# Fitting a minibinder to a DUF4143 protein

A tryptophan in a loop marks the binding site on the target, a DUF4143 domain-containing protein from Gammaproteobacteria. The binder is a helical miniprotein of 78 residues. All structures and binding outcomes here are computed, not measured.

Target sequence: MIIQSEPAPLRLGRPSEEHMRLASLARLLGGYRYRYGSEVQLHDAMASVLESAGLTFERELRLDARNRVDFWLDGIVIEVKVGGSLSEALHQADRYVHLPMVTGVLLASTERWGDTSLRERPAWNGKPFQLVRLSRQAL

Starting binder: MSEEEREKEELYKRIMSLLLKLAANSSEPVAQFIMYLPRKLMSGGEPITEEELEKLREKGKKHPDIVEGIIENYRKYQ

Here is the predicted structure of the unmutated complex.
Amino acid sequence: MIIQSEPAPLRLGRPSEEHMRLASLARLLGGYRYRYGSEVQLHDAMASVLESAGLTFERELRLDARNRVDFWLDGIVIEVKVGGSLSEALHQADRYVHLPMVTGVLLASTERWGDTSLRERPAWNGKPFQLVRLSRQAL
Amino acid sequence: MSEEEREKEELYKRIMSLLLKLAANSSEPVAQFIMYLPRKLMSGGEPITEEELEKLREKGKKHPDIVEGIIENYRKYQ
Repeated sequence: MIIQSEPAPLRLGRPSEEHMRLASLARLLGGYRYRYGSEVQLHDAMASVLESAGLTFERELRLDARNRVDFWLDGIVIEVKVGGSLSEALHQADRYVHLPMVTGVLLASTERWGDTSLRERPAWNGKPFQLVRLSRQAL
Repeated sequence: MSEEEREKEELYKRIMSLLLKLAANSSEPVAQFIMYLPRKLMSGGEPITEEELEKLREKGKKHPDIVEGIIENYRKYQ
């Protein structure tokens, strides 16, 4: 029995487990079209996706006096940007990648810049980093 | 993984870290330009042109050490 008809393309090296986990989160969250009328509704929809996938996470976790993250998954930060600029989002991600408890950062954006093509294993300060676009469901 | 593939992966990681750092410390139009460049690092993609590297120098001139680091590593990468 053939389970897969085509082999996966060869990649440069094997990703670390942390890179694979982050890439899987990005594919999961990017695979939906979200119906929402507010930021809170988008966050709730994303939480439902994570829950349905059987993932354990915390919302709005305060890491320290300066940093509260939208979603926290055992060292991975997911920051959700509804509108807003790429430069500001990257500035915020730069802070997170230098925190010792953070093991990876995913920027999830409703803006086109969330579709920036990166290789599977981009790194920032030695930690996995990814972007994903959150598509909106039209009525 | 071969020695050559390992070197290219390390160069890619270094270039990406520097691009992200530069973009994080740039205006929005400059960040958008910088974050267009990663497409050029994919296998089989068109290389970053000399014109684009000079544009990077101009747009990133507030951070010349980062810019030159990017260019140095890119020349080894390609």

Each variant mutates the reference, meaning the best binder so far, and is compared with it.

## The first helix and its loop

Binder Met1 grazes target Leu12 and Gly13, while binder Glu5 has no lasting partner. Does M1Y+E5Y weaken predicted binding? Yes, severely, and the variant has no dependable placement on the target. Such sparse original contacts do not explain the loss.

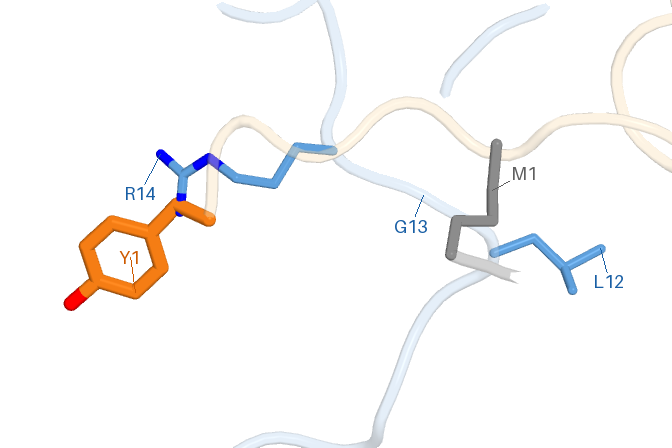
M1Y overlaid on the reference pose near target Leu12, Gly13 and Arg14, with the old side chain gray, the new one orange and target residues blue. The close-ups each come from a single predicted structure, whose polar contacts are dashed; the text goes by what most predictions agree on, which may be fewer bonds.

Binder Glu9 forms a salt bridge with target Arg121, and binder Tyr12 rests against target Arg119 and hydrogen-bonds to its backbone. Would E9M+Y12W be expected to raise or lower binding? Lower it greatly, leaving the pose uncertain. Methionine lacks the charge and tryptophan the hydroxyl, so either mutation could be responsible.

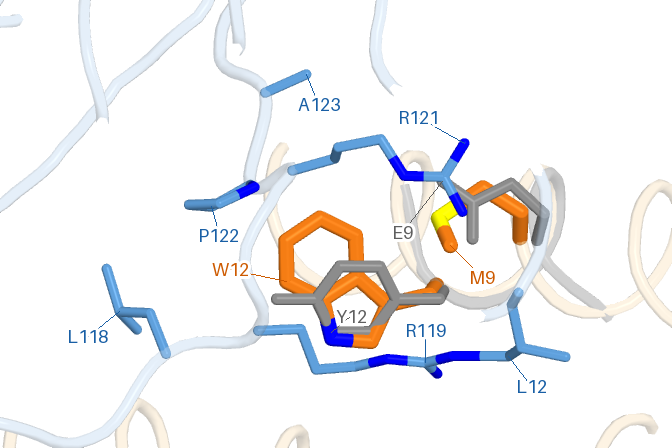
E9M+Y12W overlaid on the reference pose near target Leu118, Arg119 and Arg121.

Binder Ser26, in the loop after the first helix, just brushes target Ser87. Is S26N tolerated without loss of predicted affinity? No, much is lost, and no reliable complex emerges. The contact offers little explanation, though the larger asparagine might reshape the loop.

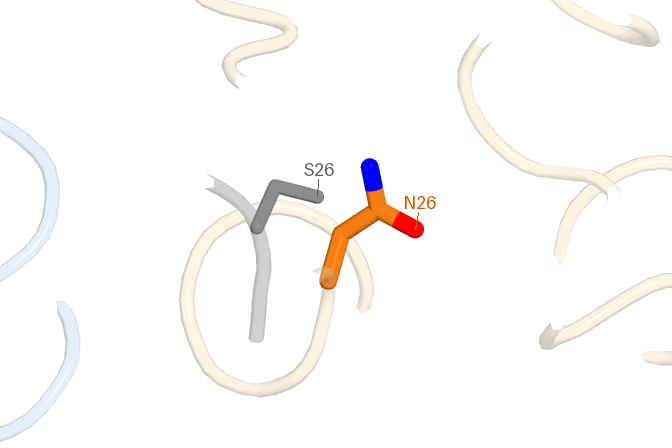
S26N overlaid on the reference pose, with no target residue close enough to draw.

## The rim of the interface

Binder Arg39, on the second helix, only skims target Ser117, much as binder Met1 skims target Leu12 and Gly13. Does M1S+R39D weaken modelled binding? Yes, sharply, and the docking becomes unreliable. The charge reversal may matter, but neither mutation is tested alone.

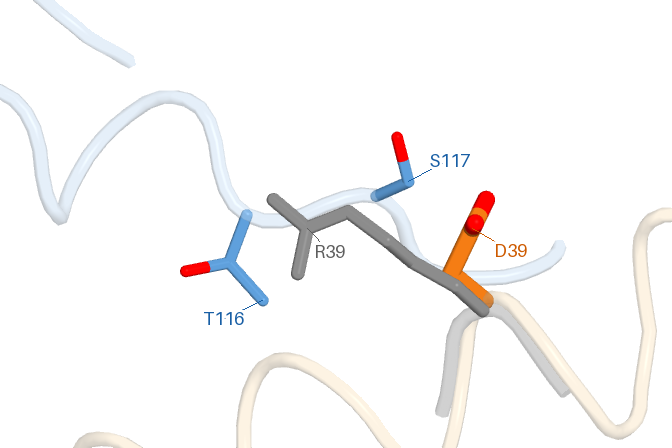
R39D overlaid on the reference pose beside target Thr116 and Ser117.

Binder Glu5 sits early in the first helix with no steady hold on the target. Would E5I be expected to raise or lower binding? Neither; it would likely stay about the same. Ile5 settles against target Leu12, and binder Met42 against target Arg119. These peripheral gains apparently add little, and the reference keeps Glu5.

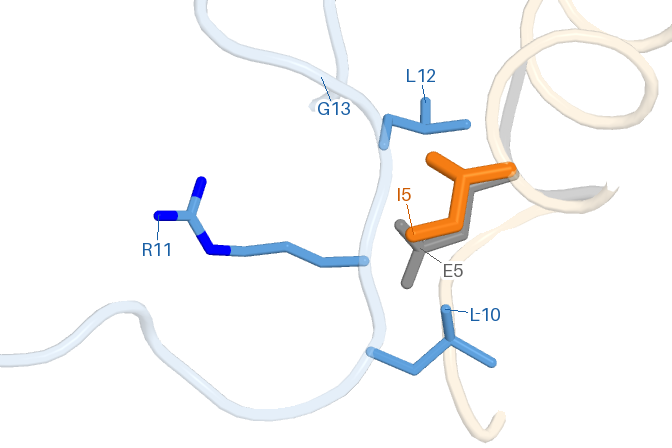
E5I near target Leu10, Arg11, Leu12 and Gly13.

## Around target Ser87 and Arg119

Binder Glu28, early in the second helix, lies against target Ser85 and Leu86. It hydrogen-bonds to the backbone of target Leu86 and Ser87, and to the Ser87 side chain. Is E28V tolerated without loss of predicted affinity? No, the loss is large and the pose doubtful. Glutamate probably caps the exposed backbone NH groups at the start of this target helix, which valine's side chain cannot do.

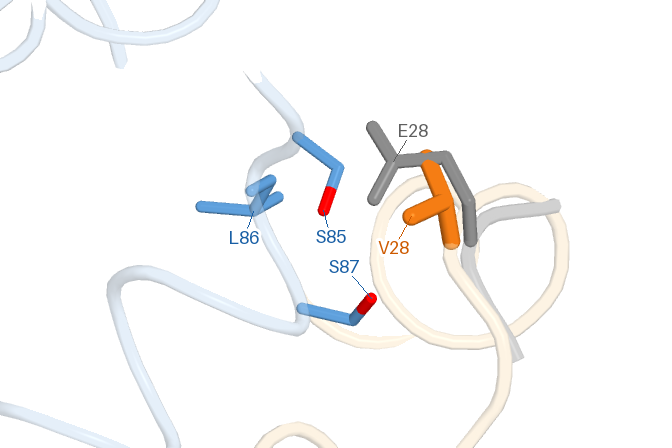
E28V overlaid on the reference pose at target Ser85, Leu86 and Ser87.

Binder Ala23 lightly touches target Ser87 and Leu90, and binder Arg39 lightly touches target Ser117. Does A23E+R39Q weaken predicted binding? Yes, by a wide margin, with no trustworthy pose. A new charge near the target's leucine could be costly, although both variants that replace Arg39 fare poorly, so it may matter too.

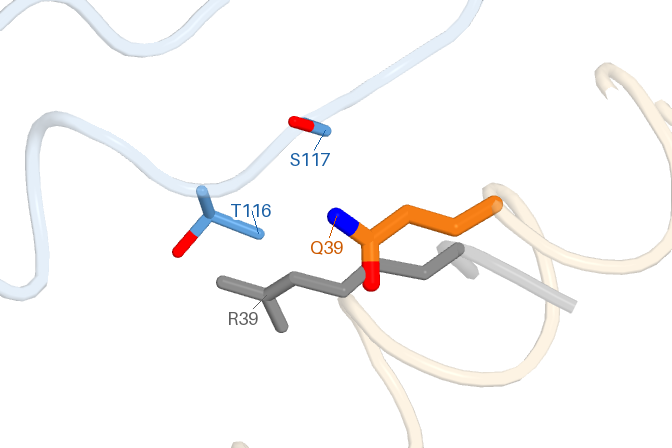
R39Q overlaid on the reference pose beside target Thr116 and Ser117.

Target Arg119 meets binder Tyr12 through packing and a backbone hydrogen bond, and also hydrogen-bonds to Tyr77 on the binder's fourth helix. Would Y12L+Y77R be expected to raise or lower binding? Lower it steeply, and the placement is unresolved. Leucine has no hydroxyl, and Arg77 may repel the target's arginine; their effects cannot be separated.

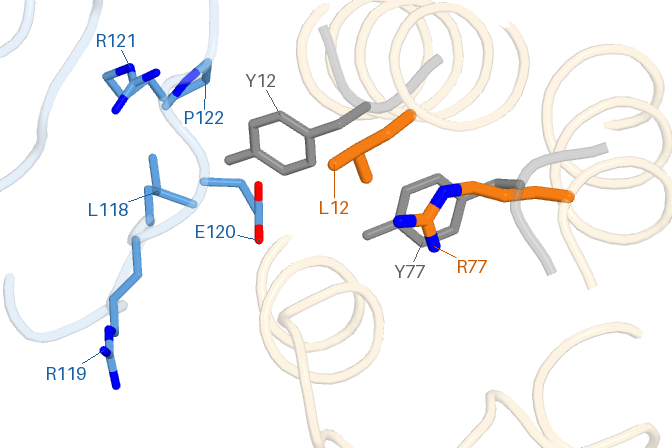
Y12L+Y77R near target Leu118, Arg119, Glu120 and Arg121.

Binder Glu28 hydrogen-bonds to target Leu86 and Ser87. Is E28D, which keeps the charge, tolerated without loss of predicted affinity? No, affinity falls heavily and no convincing pose remains. Aspartate is one methylene shorter, suggesting that the carboxylate needs glutamate's reach.

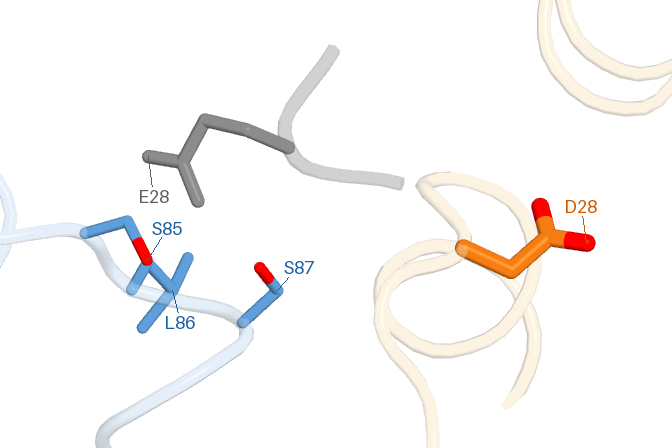
E28D overlaid on the reference pose at target Ser85, Leu86 and Ser87.

Binder Glu28 also nestles against target Ser85 and Leu86, while nearby binder Gln32 grazes target Leu86 and Trp113. Does E28I+Q32E weaken modelled binding? Yes, drastically, and the complex is poorly defined. Given the valine result, losing Glu28's hydrogen bonds could suffice, and a glutamate one turn along evidently does not compensate.

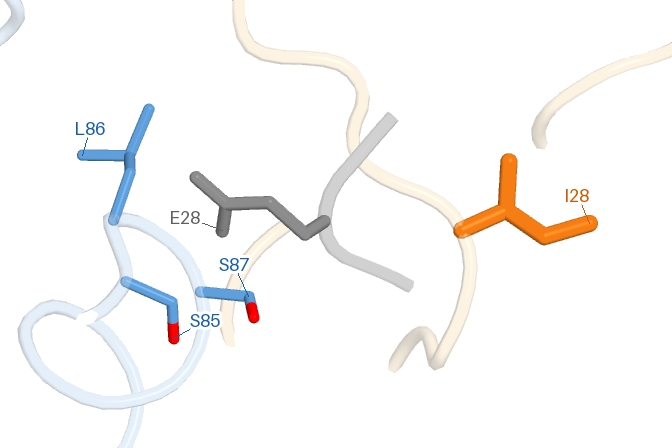
E28I overlaid on the reference pose at target Ser85, Leu86 and Ser87.

## The face around target Leu90 and Trp124

Lys21, on the binder's first helix, forms a salt bridge with target Asp94, and binder loop residue Ser27 brushes target Ser87. Would K21E+S27T be expected to raise or lower binding? Lower it substantially, without a credible pose. Placing an acid opposite an acid is a plausible cause, though the threonine may contribute.

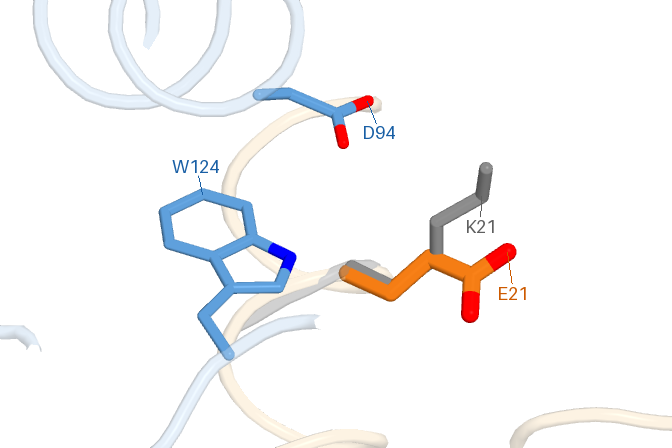
K21E overlaid on the reference pose near target Asp94 and Trp124.

Binder Ala24 tucks against target Leu90 and Trp124, and its backbone hydrogen-bonds to target His91; binder Glu5 has no steady contact. Is E5I+A24M tolerated without loss of predicted affinity? No, it drops a long way, and the binder's position becomes uncertain. Since E5I alone is about neutral, A24M is the likely cause: methionine probably overfills a space suited to a methyl group.

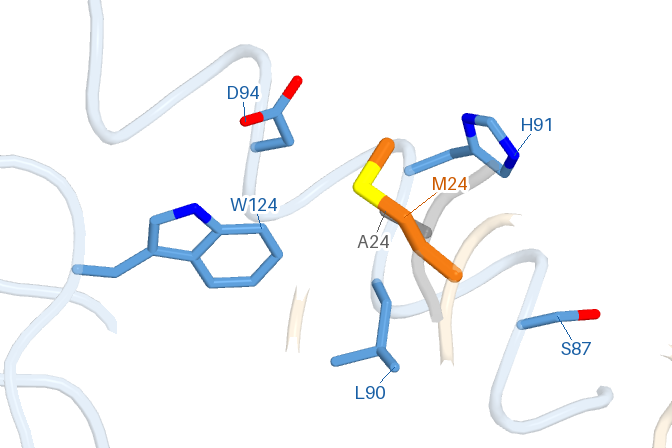
A24M among target Ser87, Leu90, His91, Asp94 and Trp124.

Met35, on the binder's second helix, lies against target Leu86 and Leu90. Does M35I weaken predicted binding? Yes, strongly, and no pose can be trusted. Both side chains are hydrophobic, so shape probably matters: flexible methionine can reach along the leucines, whereas isoleucine is shorter and branches beside the backbone.

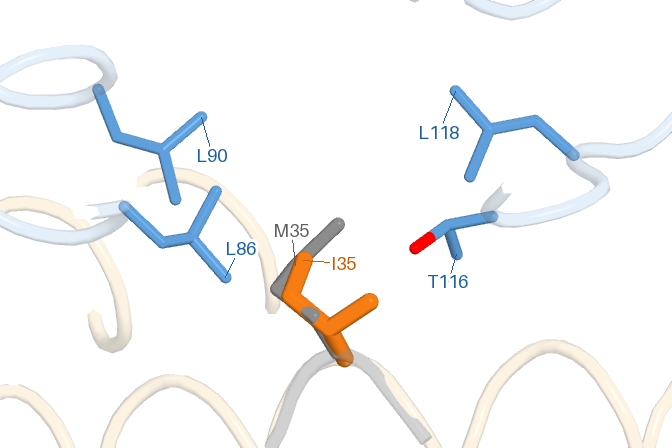
M35I near target Leu86, Leu90, Thr116 and Leu118.

Binder Leu20 presses on target Trp124 and Phe129, and binder Ala31 sits against target Leu86 and Ser87. Would L20V+A31T be expected to raise or lower binding? Lower it a great deal, with the docking left in doubt. Valine may fall short of the aromatic rings, threonine may crowd the target helix, or both.

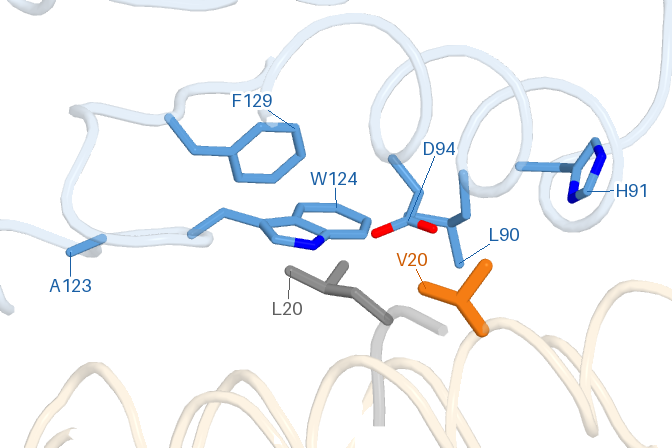
L20V near target Leu90, Trp124 and Phe129.

## Along the second helix

Binder Met42 has only glancing contact with target Ser117 and Arg119, and Gly45, in the following binder loop, has no stable contact. Is M42T+G45E tolerated without loss of predicted affinity? Yes, and affinity even improves, so this variant becomes the reference. Thr42 grazes target Leu10 and Arg119, while Glu45 finds no lasting partner. These contacts do not explain the gain, and neither mutation can be credited alone.

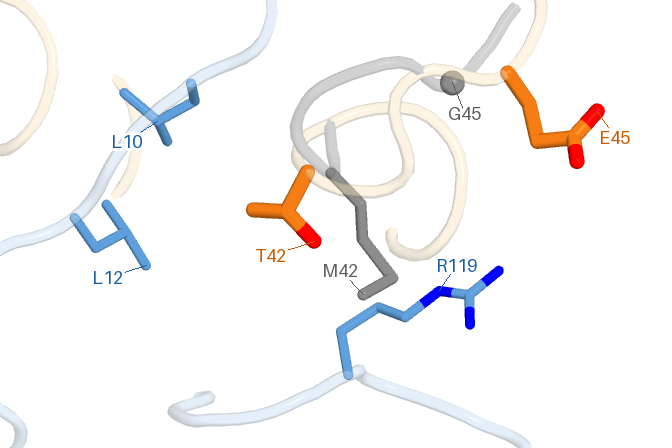
M42T+G45E near target Leu10, Leu12 and Arg119, with the old binder overlaid on the new pose.

Binder Ser27 skims target Ser87, and its neighbour Glu28 hydrogen-bonds to target Leu86 and Ser87. Does S27L+E28K weaken predicted binding? Yes, greatly. The binder adopts a different pose, with Leu27 against target Leu90, His91 and Asp94, and Lys28 holding nothing steadily. The new packing apparently cannot replace the glutamate's hydrogen bonds, and the reference stands.

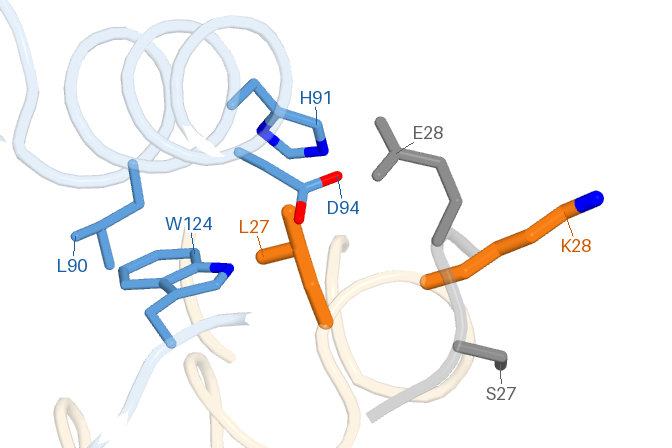
S27L+E28K near target Leu90, His91, Asp94 and Trp124, with the old binder overlaid on the new pose.

Pro38, within the binder's second helix, rests on target Leu118. Would P38L be expected to raise or lower binding? Raise it, most likely, and the mutation is kept. Leu38 itself only brushes target Leu118, but packing appears elsewhere: binder Tyr12 on target Glu120, binder Met16 on target Ala123, and binder Met35 on target Leu131. Proline lacks the backbone NH that a helix uses for hydrogen bonding, so replacing it may let the binder seat more closely.

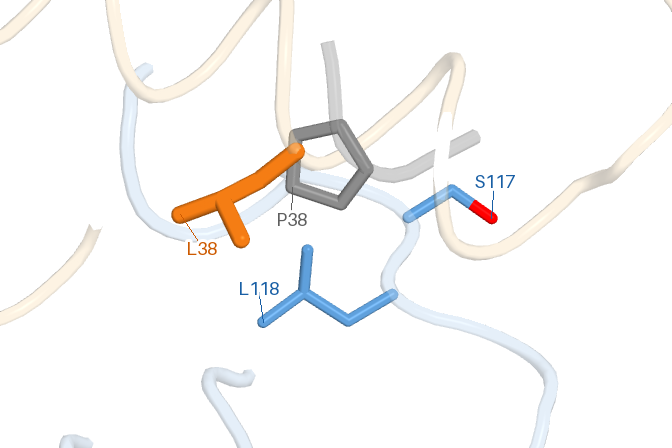
P38L beside target Ser117 and Leu118.

## The whole interface

The best design carries P38L+M42T+G45E and is predicted to bind far better than the starting one, with a well-defined interface.

Final binder: MSEEEREKEELYKRIMSLLLKLAANSSEPVAQFIMYLLRKLTSGEEPITEEELEKLREKGKKHPDIVEGIIENYRKYQ

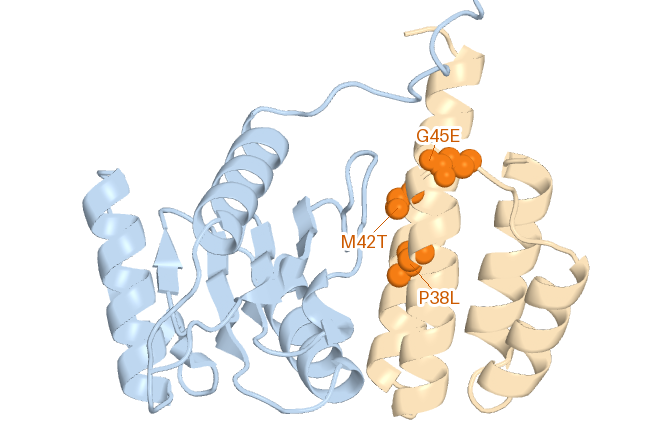
The final complex, with the target pale blue, the binder pale orange and the side chains that differ from the start as orange spheres.

In this model, binder Thr42 lies against target Leu118 and Arg119 and hydrogen-bonds to the backbone of Arg119, while its own backbone bonds to that of target Glu120. Binder Tyr12 now hydrogen-bonds to the backbone of target Glu120, and binder Ser17 to that of target Asn125. The starting contacts of binder Lys21 and Tyr77 are no longer evident.

What does this target want from a binder? The predictions favor glutamate at binder position 28, reaching target Leu86 and Ser87, and methionine at 35, against target Leu86 and Leu131. They favor alanine at 24, beside target Leu90 and Trp124, and a helix-friendly leucine over proline at 38. Serine at 26 is also preferred to asparagine, for unclear reasons.

With less certainty, because these positions change only in pairs, they favor binder Leu20 on the target's aromatic rings, a small Ala31 against its helix, and Thr42 together with Glu45. The same holds for binder Glu9 opposite target Arg121 and binder Tyr12 along the neighbouring target backbone.

The predictions argue against shortening or removing the acid at binder position 28, adding bulk at 24, branching at 35, and assuming that a lightly touching residue is free to change.